# Fitting an antibody to a helical face of a HEPN domain

A surface built from helices poses a mixed chemical problem. Aliphatic and aromatic side chains lie among charges and amides, and a binder must cover the former without leaving the latter buried and unpaired. Here the surface belonged to a HEPN AbiU2-like domain-containing protein from Ignavibacteriota, and the binder was an antibody Fv. All structures and outcomes described here were predicted by a model, and none was measured experimentally.

Target sequence: MNLSENKLGINNLFKKFKENLLSYLYLLKSEFQEVNVLINELKNYEPFKLDVREATPTHNALNIAVVISYARNFKRSYGFNNIEEINTQLRKDFTDEENKLHKRIITERDKEFAHSDASANDIQIYYREFFSHSRKTVRQLLEKNELLMLQKMVSKIRTEIDNQIKYINN

Starting design: VH: EVQLVQSGAEVKKPGSSVKVSCKASGGSFSKSNISWVRQAPGQGLEWMGVIIPILGRANYAQKFQGRVTITADESTSTAYMELSSLRSEDTAVYYCARRRTGSQLVESWGQGTLVTVSS VL: NFMLTQPHSVSESPGKTVTISCTRSSGSILTHGAQWYQQRPGSAPTTVIYEIFNRPSGVPDRFSGSIDSSSNSASLTISGLKTEDEADYYCQSTNTFSRTYVFGGGTKLTVL

Computed backbone of the complex, before any changes:
Amino acid sequence: MNLSENKLGINNLFKKFKENLLSYLYLLKSEFQEVNVLINELKNYEPFKLDVREATPTHNALNIAVVISYARNFKRSYGFNNIEEINTQLRKDFTDEENKLHKRIITERDKEFAHSDASANDIQIYYREFFSHSRKTVRQLLEKNELLMLQKMVSKIRTEIDNQIKYINN
Amino acid sequence: EVQLVQSGAEVKKPGSSVKVSCKASGGSFSKSNISWVRQAPGQGLEWMGVIIPILGRANYAQKFQGRVTITADESTSTAYMELSSLRSEDTAVYYCARRRTGSQLVESWGQGTLVTVSS
Amino acid sequence: NFMLTQPHSVSESPGKTVTISCTRSSGSILTHGAQWYQQRPGSAPTTVIYEIFNRPSGVPDRFSGSIDSSSNSASLTISGLKTEDEADYYCQSTNTFSRTYVFGGGTKLTVL
């Protein structure tokens, strides 16, 4: 086996790793831009009610959209092997309270999927009142102060994504 | 080719602070990452932190988080490391080390600055 | 956070070959890279290997770097040992994402 060929093969592997990381970071950049838009829509929504049963279908649907759009970025991806290390780095500047909110949102995403009672019959009723049935599995709406905190959390994540991209591109 | 010249030795009392300088010459400072590494007598190398000019910030080893501040002045091509709340175990030679962004190669090391912390 | 583990000391005769290992406790050493530094008594360290395999200009080709992915380790090999190679050798690796660095504990090379 030629040592020069092995060295060139390993150098190509480093280059491919950087390209894959950069592609993934651009995907995350787009994803968290969307999350920020949804947080702004929910934060400014009126009438704002804390009780799931009193909130409008639109309010509940926005809350589910915020929770799901945020949380889906922290699941394992088969396309990139270093997800855990990156996810840890993205949250490096979270306060203890922000980490608590993060964990609650991840748990709420899991409850949304685990508690979905949607059957074919529920979906027929669903056509006219689309968001009302999907939101009954969300047990707690995000409060205004939690939305402000979540916006700060997303801002920290977006800044770190930009820093990672800037460092790779020099 | 690239030279790093550090400030002179210092003797400090416990509880005080020290600020060591590292002046770069013979190269581009703006694309250089300056690390600070210390070595206690008879001990190994210990990384403390780095200033990364392209990101406009420093990163620190967890052990030193809250006690160390690393800064840079591009107009004088000088990096600084300040370590506060000094203890006797902070007695060490403090080195600065320069590497270019995008490379893991440390091109040059400063000559070292002995900081002695004694009552 | 991760640790780098090196042997405390190695020794070998002039003209022979020595290999110093450096094992990374977590995260792929291939992904994050590794450097090797030589330090003679009373002197600042100097780089002998960077990015696992590469020699800086002026470093003799009897210094080489290698990797063993199964043990998550990098190695420094010095062939044709000379008495001037007697020094402390440190490996260093990084966390690519946090841009933080860790040194191994160092290895004292004795050339007998």

Binder residues carry the prefix VH or VL, and residues without a prefix belong to the target. Numbering is sequential along each chain and follows no antibody scheme. Each variant was made from, and compared with, the best design so far, called the incumbent.

## CDR-H2 and the CDR3 loops

Bearing VH R57T and VL R99Y, the binder was predicted to bind far less strongly. Both arginines had formed salt bridges with E160, and VL R99 had also hydrogen-bonded to Q164 and rested against Y167. The variant could not be placed reliably on the target. Removing both positive partners of E160 was a plausible cause, although the two substitutions could not be judged separately.

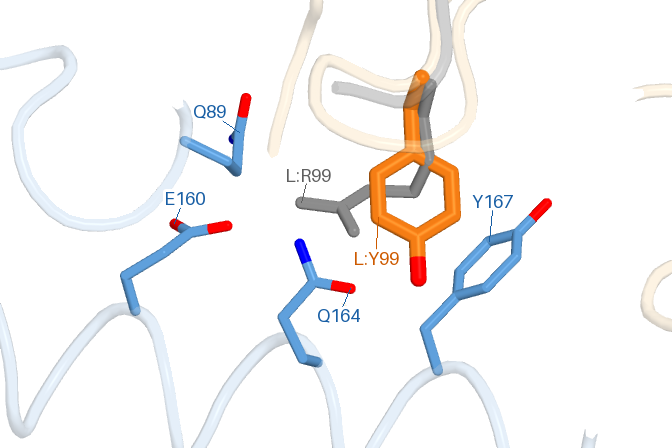
VL R99Y is overlaid on the earlier pose near E160, Q164 and Y167, with the old side chain gray, the new one orange and target residues blue. Dashes in these pictures mark polar contacts in a single prediction; some don't hold up in repeat predictions, and the text doesn't count them.

Had VL F97D and VL R99T been adopted, the target would have been held far more weakly, according to the prediction. VL F97 had lain against L21, N82, E85, I86 and Q89, with a backbone hydrogen bond to Q164. This variant gave up both that ring and the nearby arginine, and no dependable binding pose emerged.

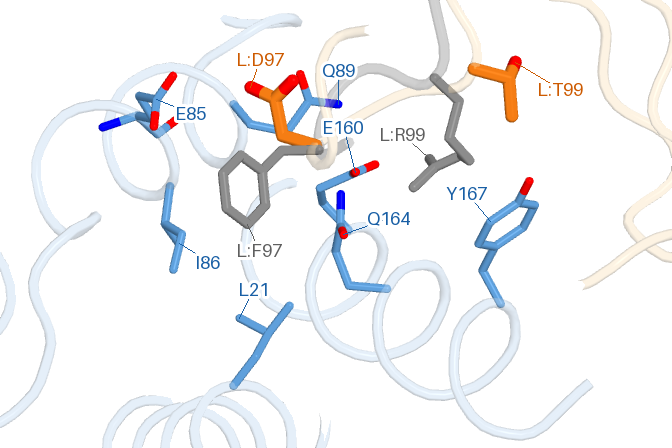
VL F97D and VL R99T are overlaid on the earlier pose near L21, I86, E160 and Q164.

For VH R99T with VL F97D, the takeaway was that predicted binding deteriorated sharply. VH R99, in CDR-H3, had hydrogen-bonded to Y167. The pose was again uncertain, and because the VL F97 ring was removed too, the result said little about that arginine.

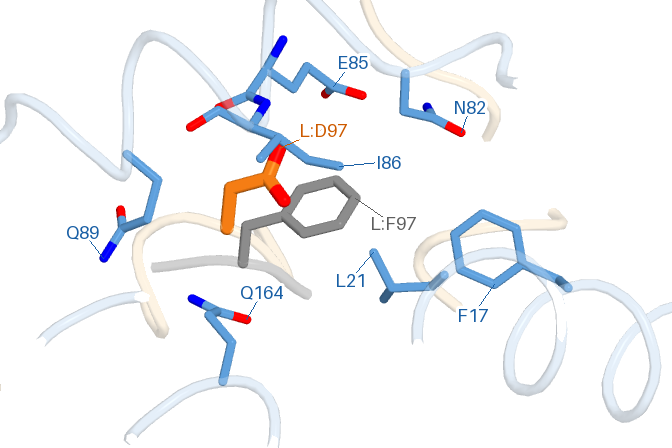
VL F97D is overlaid on the earlier pose beside F17, L21, E85 and I86.

Once VH L55W was introduced, the Fv became a weaker binder in the model. The CDR-H2 leucine had fitted against N163, K166 and Y167. Tryptophan may have been too bulky to lie along that helix, though no trustworthy pose was available to confirm this.

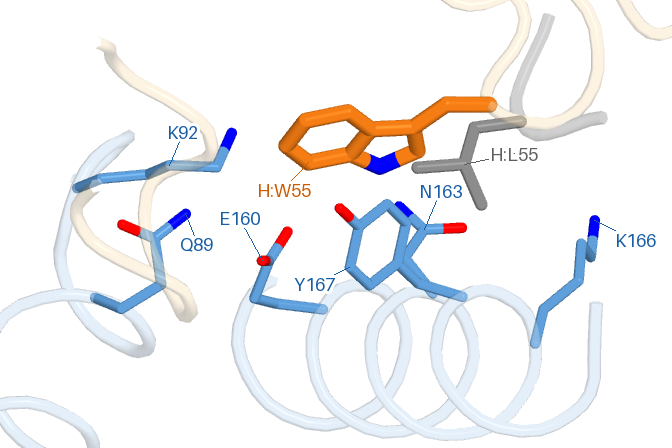
VH L55W is shown with N163, K166 and Y167.

Relative to the incumbent, VH R57K with VL R99Q made a far poorer predicted binder, with no settled pose. Lysine preserved a positive charge and glutamine could still form hydrogen bonds, but neither reproduced the flat guanidinium groups that had met E160. Every variant lacking VL R99 had now fared badly, which implicated that residue without isolating it.

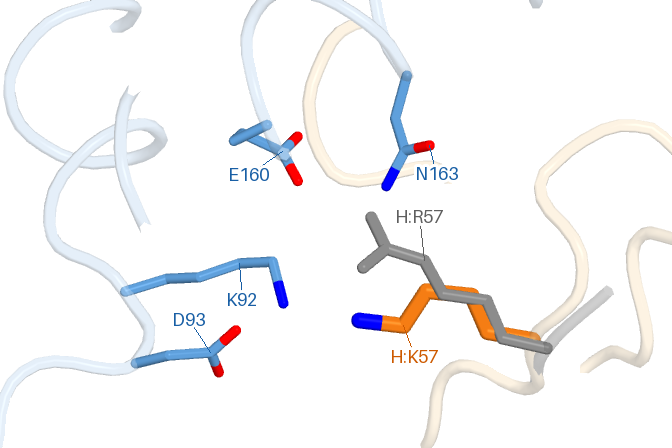
VH R57K is overlaid on the earlier pose near K92, E160 and N163.

## The VL loops

In the modelled complex, VL L30V was a roughly affinity-neutral change, so the starting design remained the incumbent. The CDR-L1 leucine had rested on F14, whereas the shorter valine only grazed I10 and F14. The hydrogen bond from VL R99 to Q164 also disappeared. Neither contact appeared to be decisive.

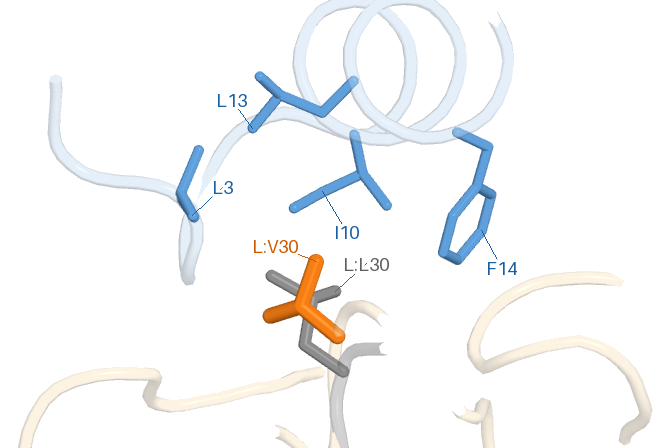
VL L30V is shown with I10, L13 and F14.

Bearing VL F53V, the binder was predicted to bind more strongly, and this variant became the incumbent. Valine kept the contacts that this CDR-L2 position had made with K7 and I10. Beside it, VL I52 gained packing against I10 and F14, and VL N54 gained a hydrogen bond to N11, although VL R99 lost its bond to Q164. The smaller side chain probably let the loop settle closer to the helix.

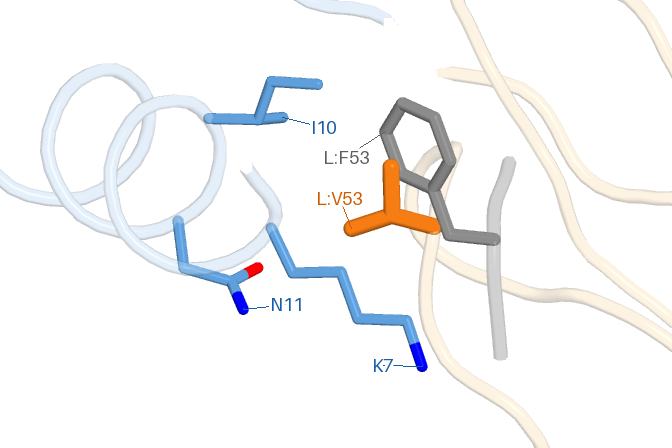
VL F53V is shown with K7, I10 and N11.

Had VL F97D been adopted alone, the expected hold on the target would have been far weaker. No reliable pose was found, and this time the loss belonged to a single substitution. Aspartate presumably suited the site poorly because it offered little nonpolar surface to L21 and I86 and brought a negative charge close to E85.

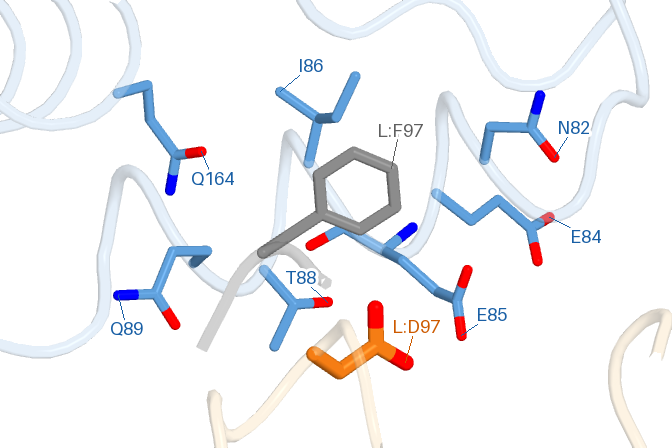
VL F97D is overlaid on the earlier pose near N82, E85, I86 and Q89.

## VH and the target's C-terminal helix

The takeaway for VH N33D was that computed binding improved, and the substitution was carried forward. The CDR-H1 asparagine had only brushed Y167, whereas aspartate formed a hydrogen bond with it. A carboxylate is a good acceptor for a tyrosine hydroxyl, and this pairing may have steadied the surrounding loops. VH T101 gained packing against Y167, and backbone hydrogen bonds appeared from VH G102 to Y167 and from VH I54 to K166.

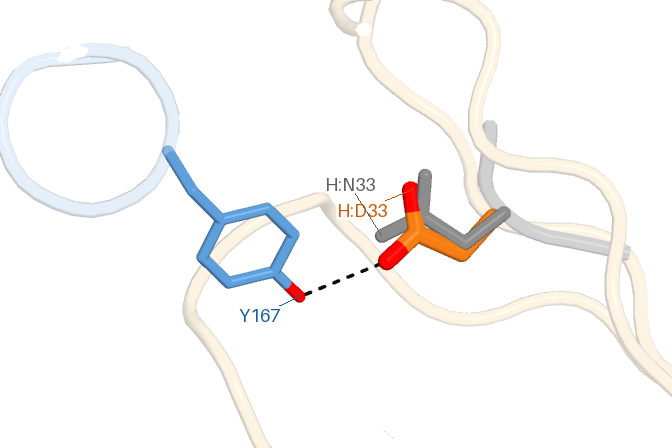
VH N33D is shown with Y167.

Once VH R57H was introduced, the Fv was predicted to be neither appreciably tighter nor weaker, and the incumbent stayed. Arginine had paired with E160 but also sat near the positive K92, while histidine made only a glancing contact with N163. The lost attraction and the relieved repulsion may have roughly cancelled.

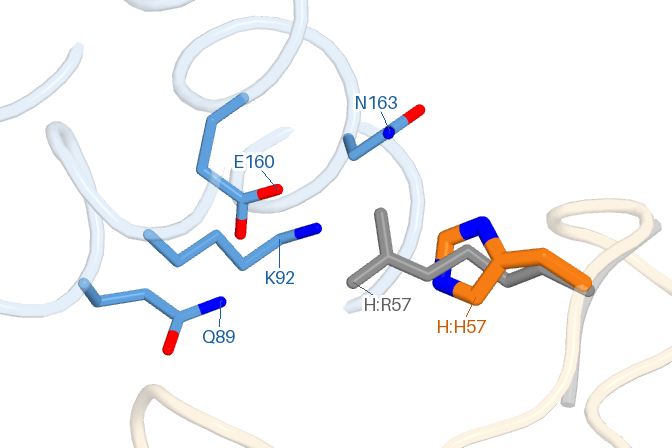
VH R57H is shown with K92, E160 and N163.

## Positions bordering the contact surface

Relative to the incumbent, VL I29L with VL T94S made a better predicted binder, and both substitutions were kept. Neither original residue had touched the target consistently. The new CDR-L1 leucine just reached F14, the CDR-L3 serine made no lasting contact, and VL I52 lost its packing against I10. These contacts did not explain the gain, and neither substitution could be credited alone.

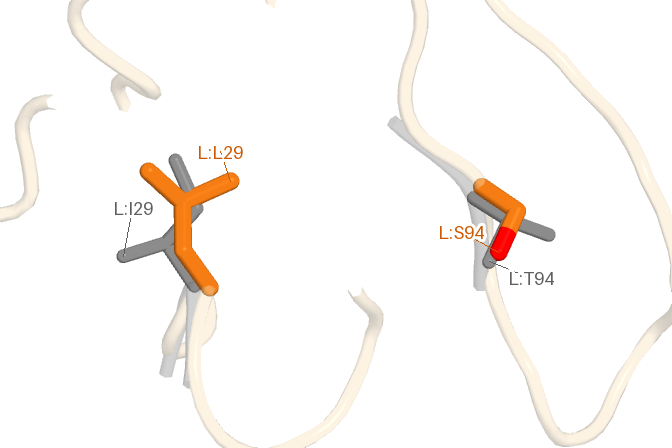
VL I29L and VL T94S are shown, with no target residue near enough to draw.

Together, VH K31V and VH R100N were an affinity-reducing change in the model. The CDR-H1 lysine's faint contact with N170 vanished, and VH position 100 had no stable target contact before or after. Elsewhere, VH G102 lost its backbone bond to Y167 and VL L30 its packing against L13, while VH R99 gained a hydrogen bond to Y167 and VL R99 a salt bridge to E160. This mixed exchange suggested shifted loops but identified no clear cause.

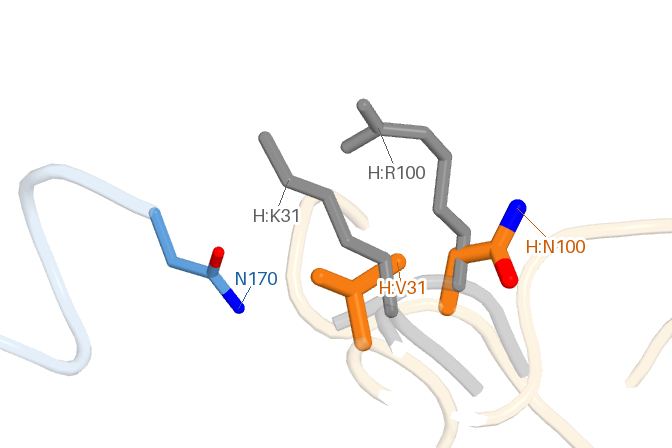
VH K31V and VH R100N are shown with N170.

## CDR-L3 and the patch around L21

Bearing VH T101S and VL F97I, the binder was expected to bind less strongly. Serine kept the threonine's contact with Y167 but not with N170. Isoleucine retained L21, E85, I86, Q89 and the backbone bond to Q164, but missed F17, F80 and N82, which the ring had reached in the incumbent. VL T31 also lost a hydrogen bond to N82. Either smaller side chain could have contributed.

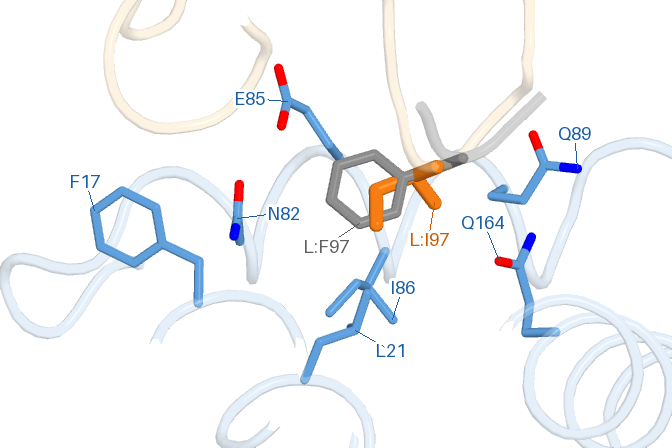
VL F97I is shown with F17, L21, N82 and I86.

Had VL F97V been adopted, the target would have been held more weakly in the model. Valine preserved the backbone bond and the contacts with E85, I86 and Q89, but gave up F17, L21, F80 and N82. The bond from VL T31 to N82 was lost again, and new packing of VL L30 against F17 and VL N54 against K7 did not compensate. The site seemed to reward reach as well as hydrophobicity.

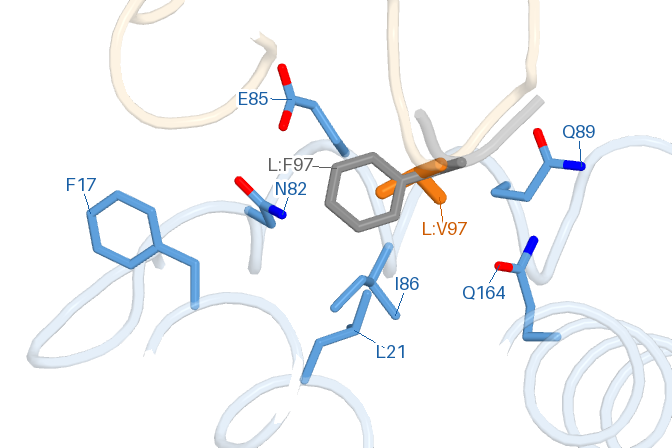
VL F97V is shown with F17, L21, E85, I86 and Q89.

## The CDR2 loops

For VH R57A with VL V53I, the takeaway was that predicted binding held about steady, and the incumbent was retained. Alanine removed both the salt bridge to E160 and the like charge near K92, while isoleucine met K7 and I10 as valine had. VL R99 gained a salt bridge to E160, perhaps replacing the lost one. VH T101 added a backbone bond to N170, and VL F97 lost contact with F80.

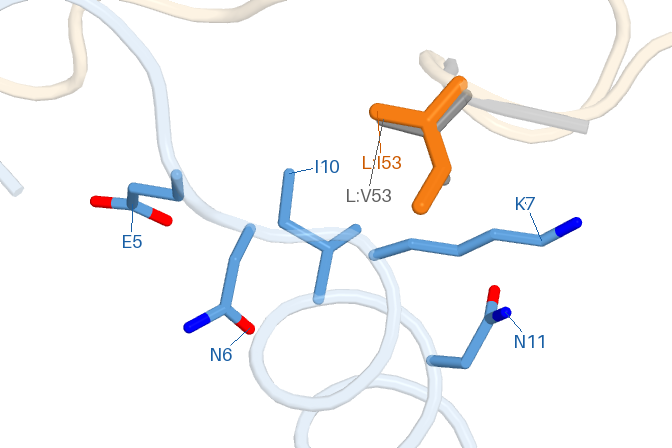
VL V53I is shown with K7, I10 and N11.

## The whole interface

The best design carried VH N33D, VL I29L, VL F53V and VL T94S. It was predicted to bind far better than the starting design, and its interface was modelled with confidence.

Final design: VH: EVQLVQSGAEVKKPGSSVKVSCKASGGSFSKSDISWVRQAPGQGLEWMGVIIPILGRANYAQKFQGRVTITADESTSTAYMELSSLRSEDTAVYYCARRRTGSQLVESWGQGTLVTVSS VL: NFMLTQPHSVSESPGKTVTISCTRSSGSLLTHGAQWYQQRPGSAPTTVIYEIVNRPSGVPDRFSGSIDSSSNSASLTISGLKTEDEADYYCQSSNTFSRTYVFGGGTKLTVL

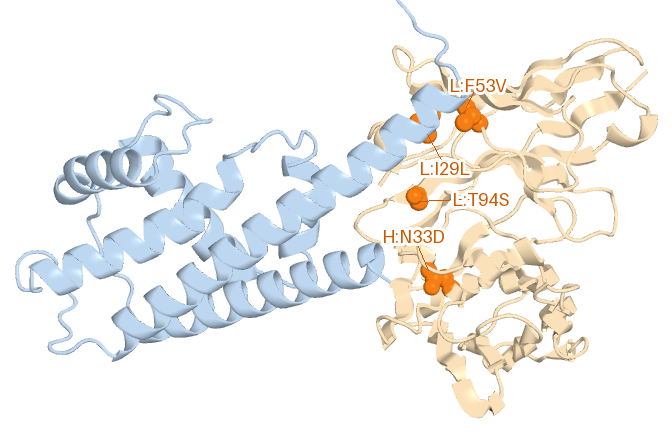
The final complex is shown with the target pale blue, the binder pale orange and the side chains that differ from the start as orange spheres.

The predictions favored a binder anchored in two places. At the patch around F17, L21 and I86, they preferred phenylalanine at VL 97, where smaller aliphatic residues fared worse and aspartate far worse. Around Y167, they favored an aspartate acceptor at VH 33, surrounded by packing from VH I52, VH L55 and VH T101, and they disfavored tryptophan at VH 55. Arginine at VL 99, beside Q164 and Y167, also appeared worth keeping, although it was never replaced alone.

Against K7 and I10, a compact aliphatic side chain at VL 53 was preferred to phenylalanine. VH 57 and VL 30 tolerated some change, whereas VL L29 and VL S94 were supported only as a pair. Above all, the predictions argued against putting a negative charge at VL 97 or replacing the VH 57 and VL 99 arginines together.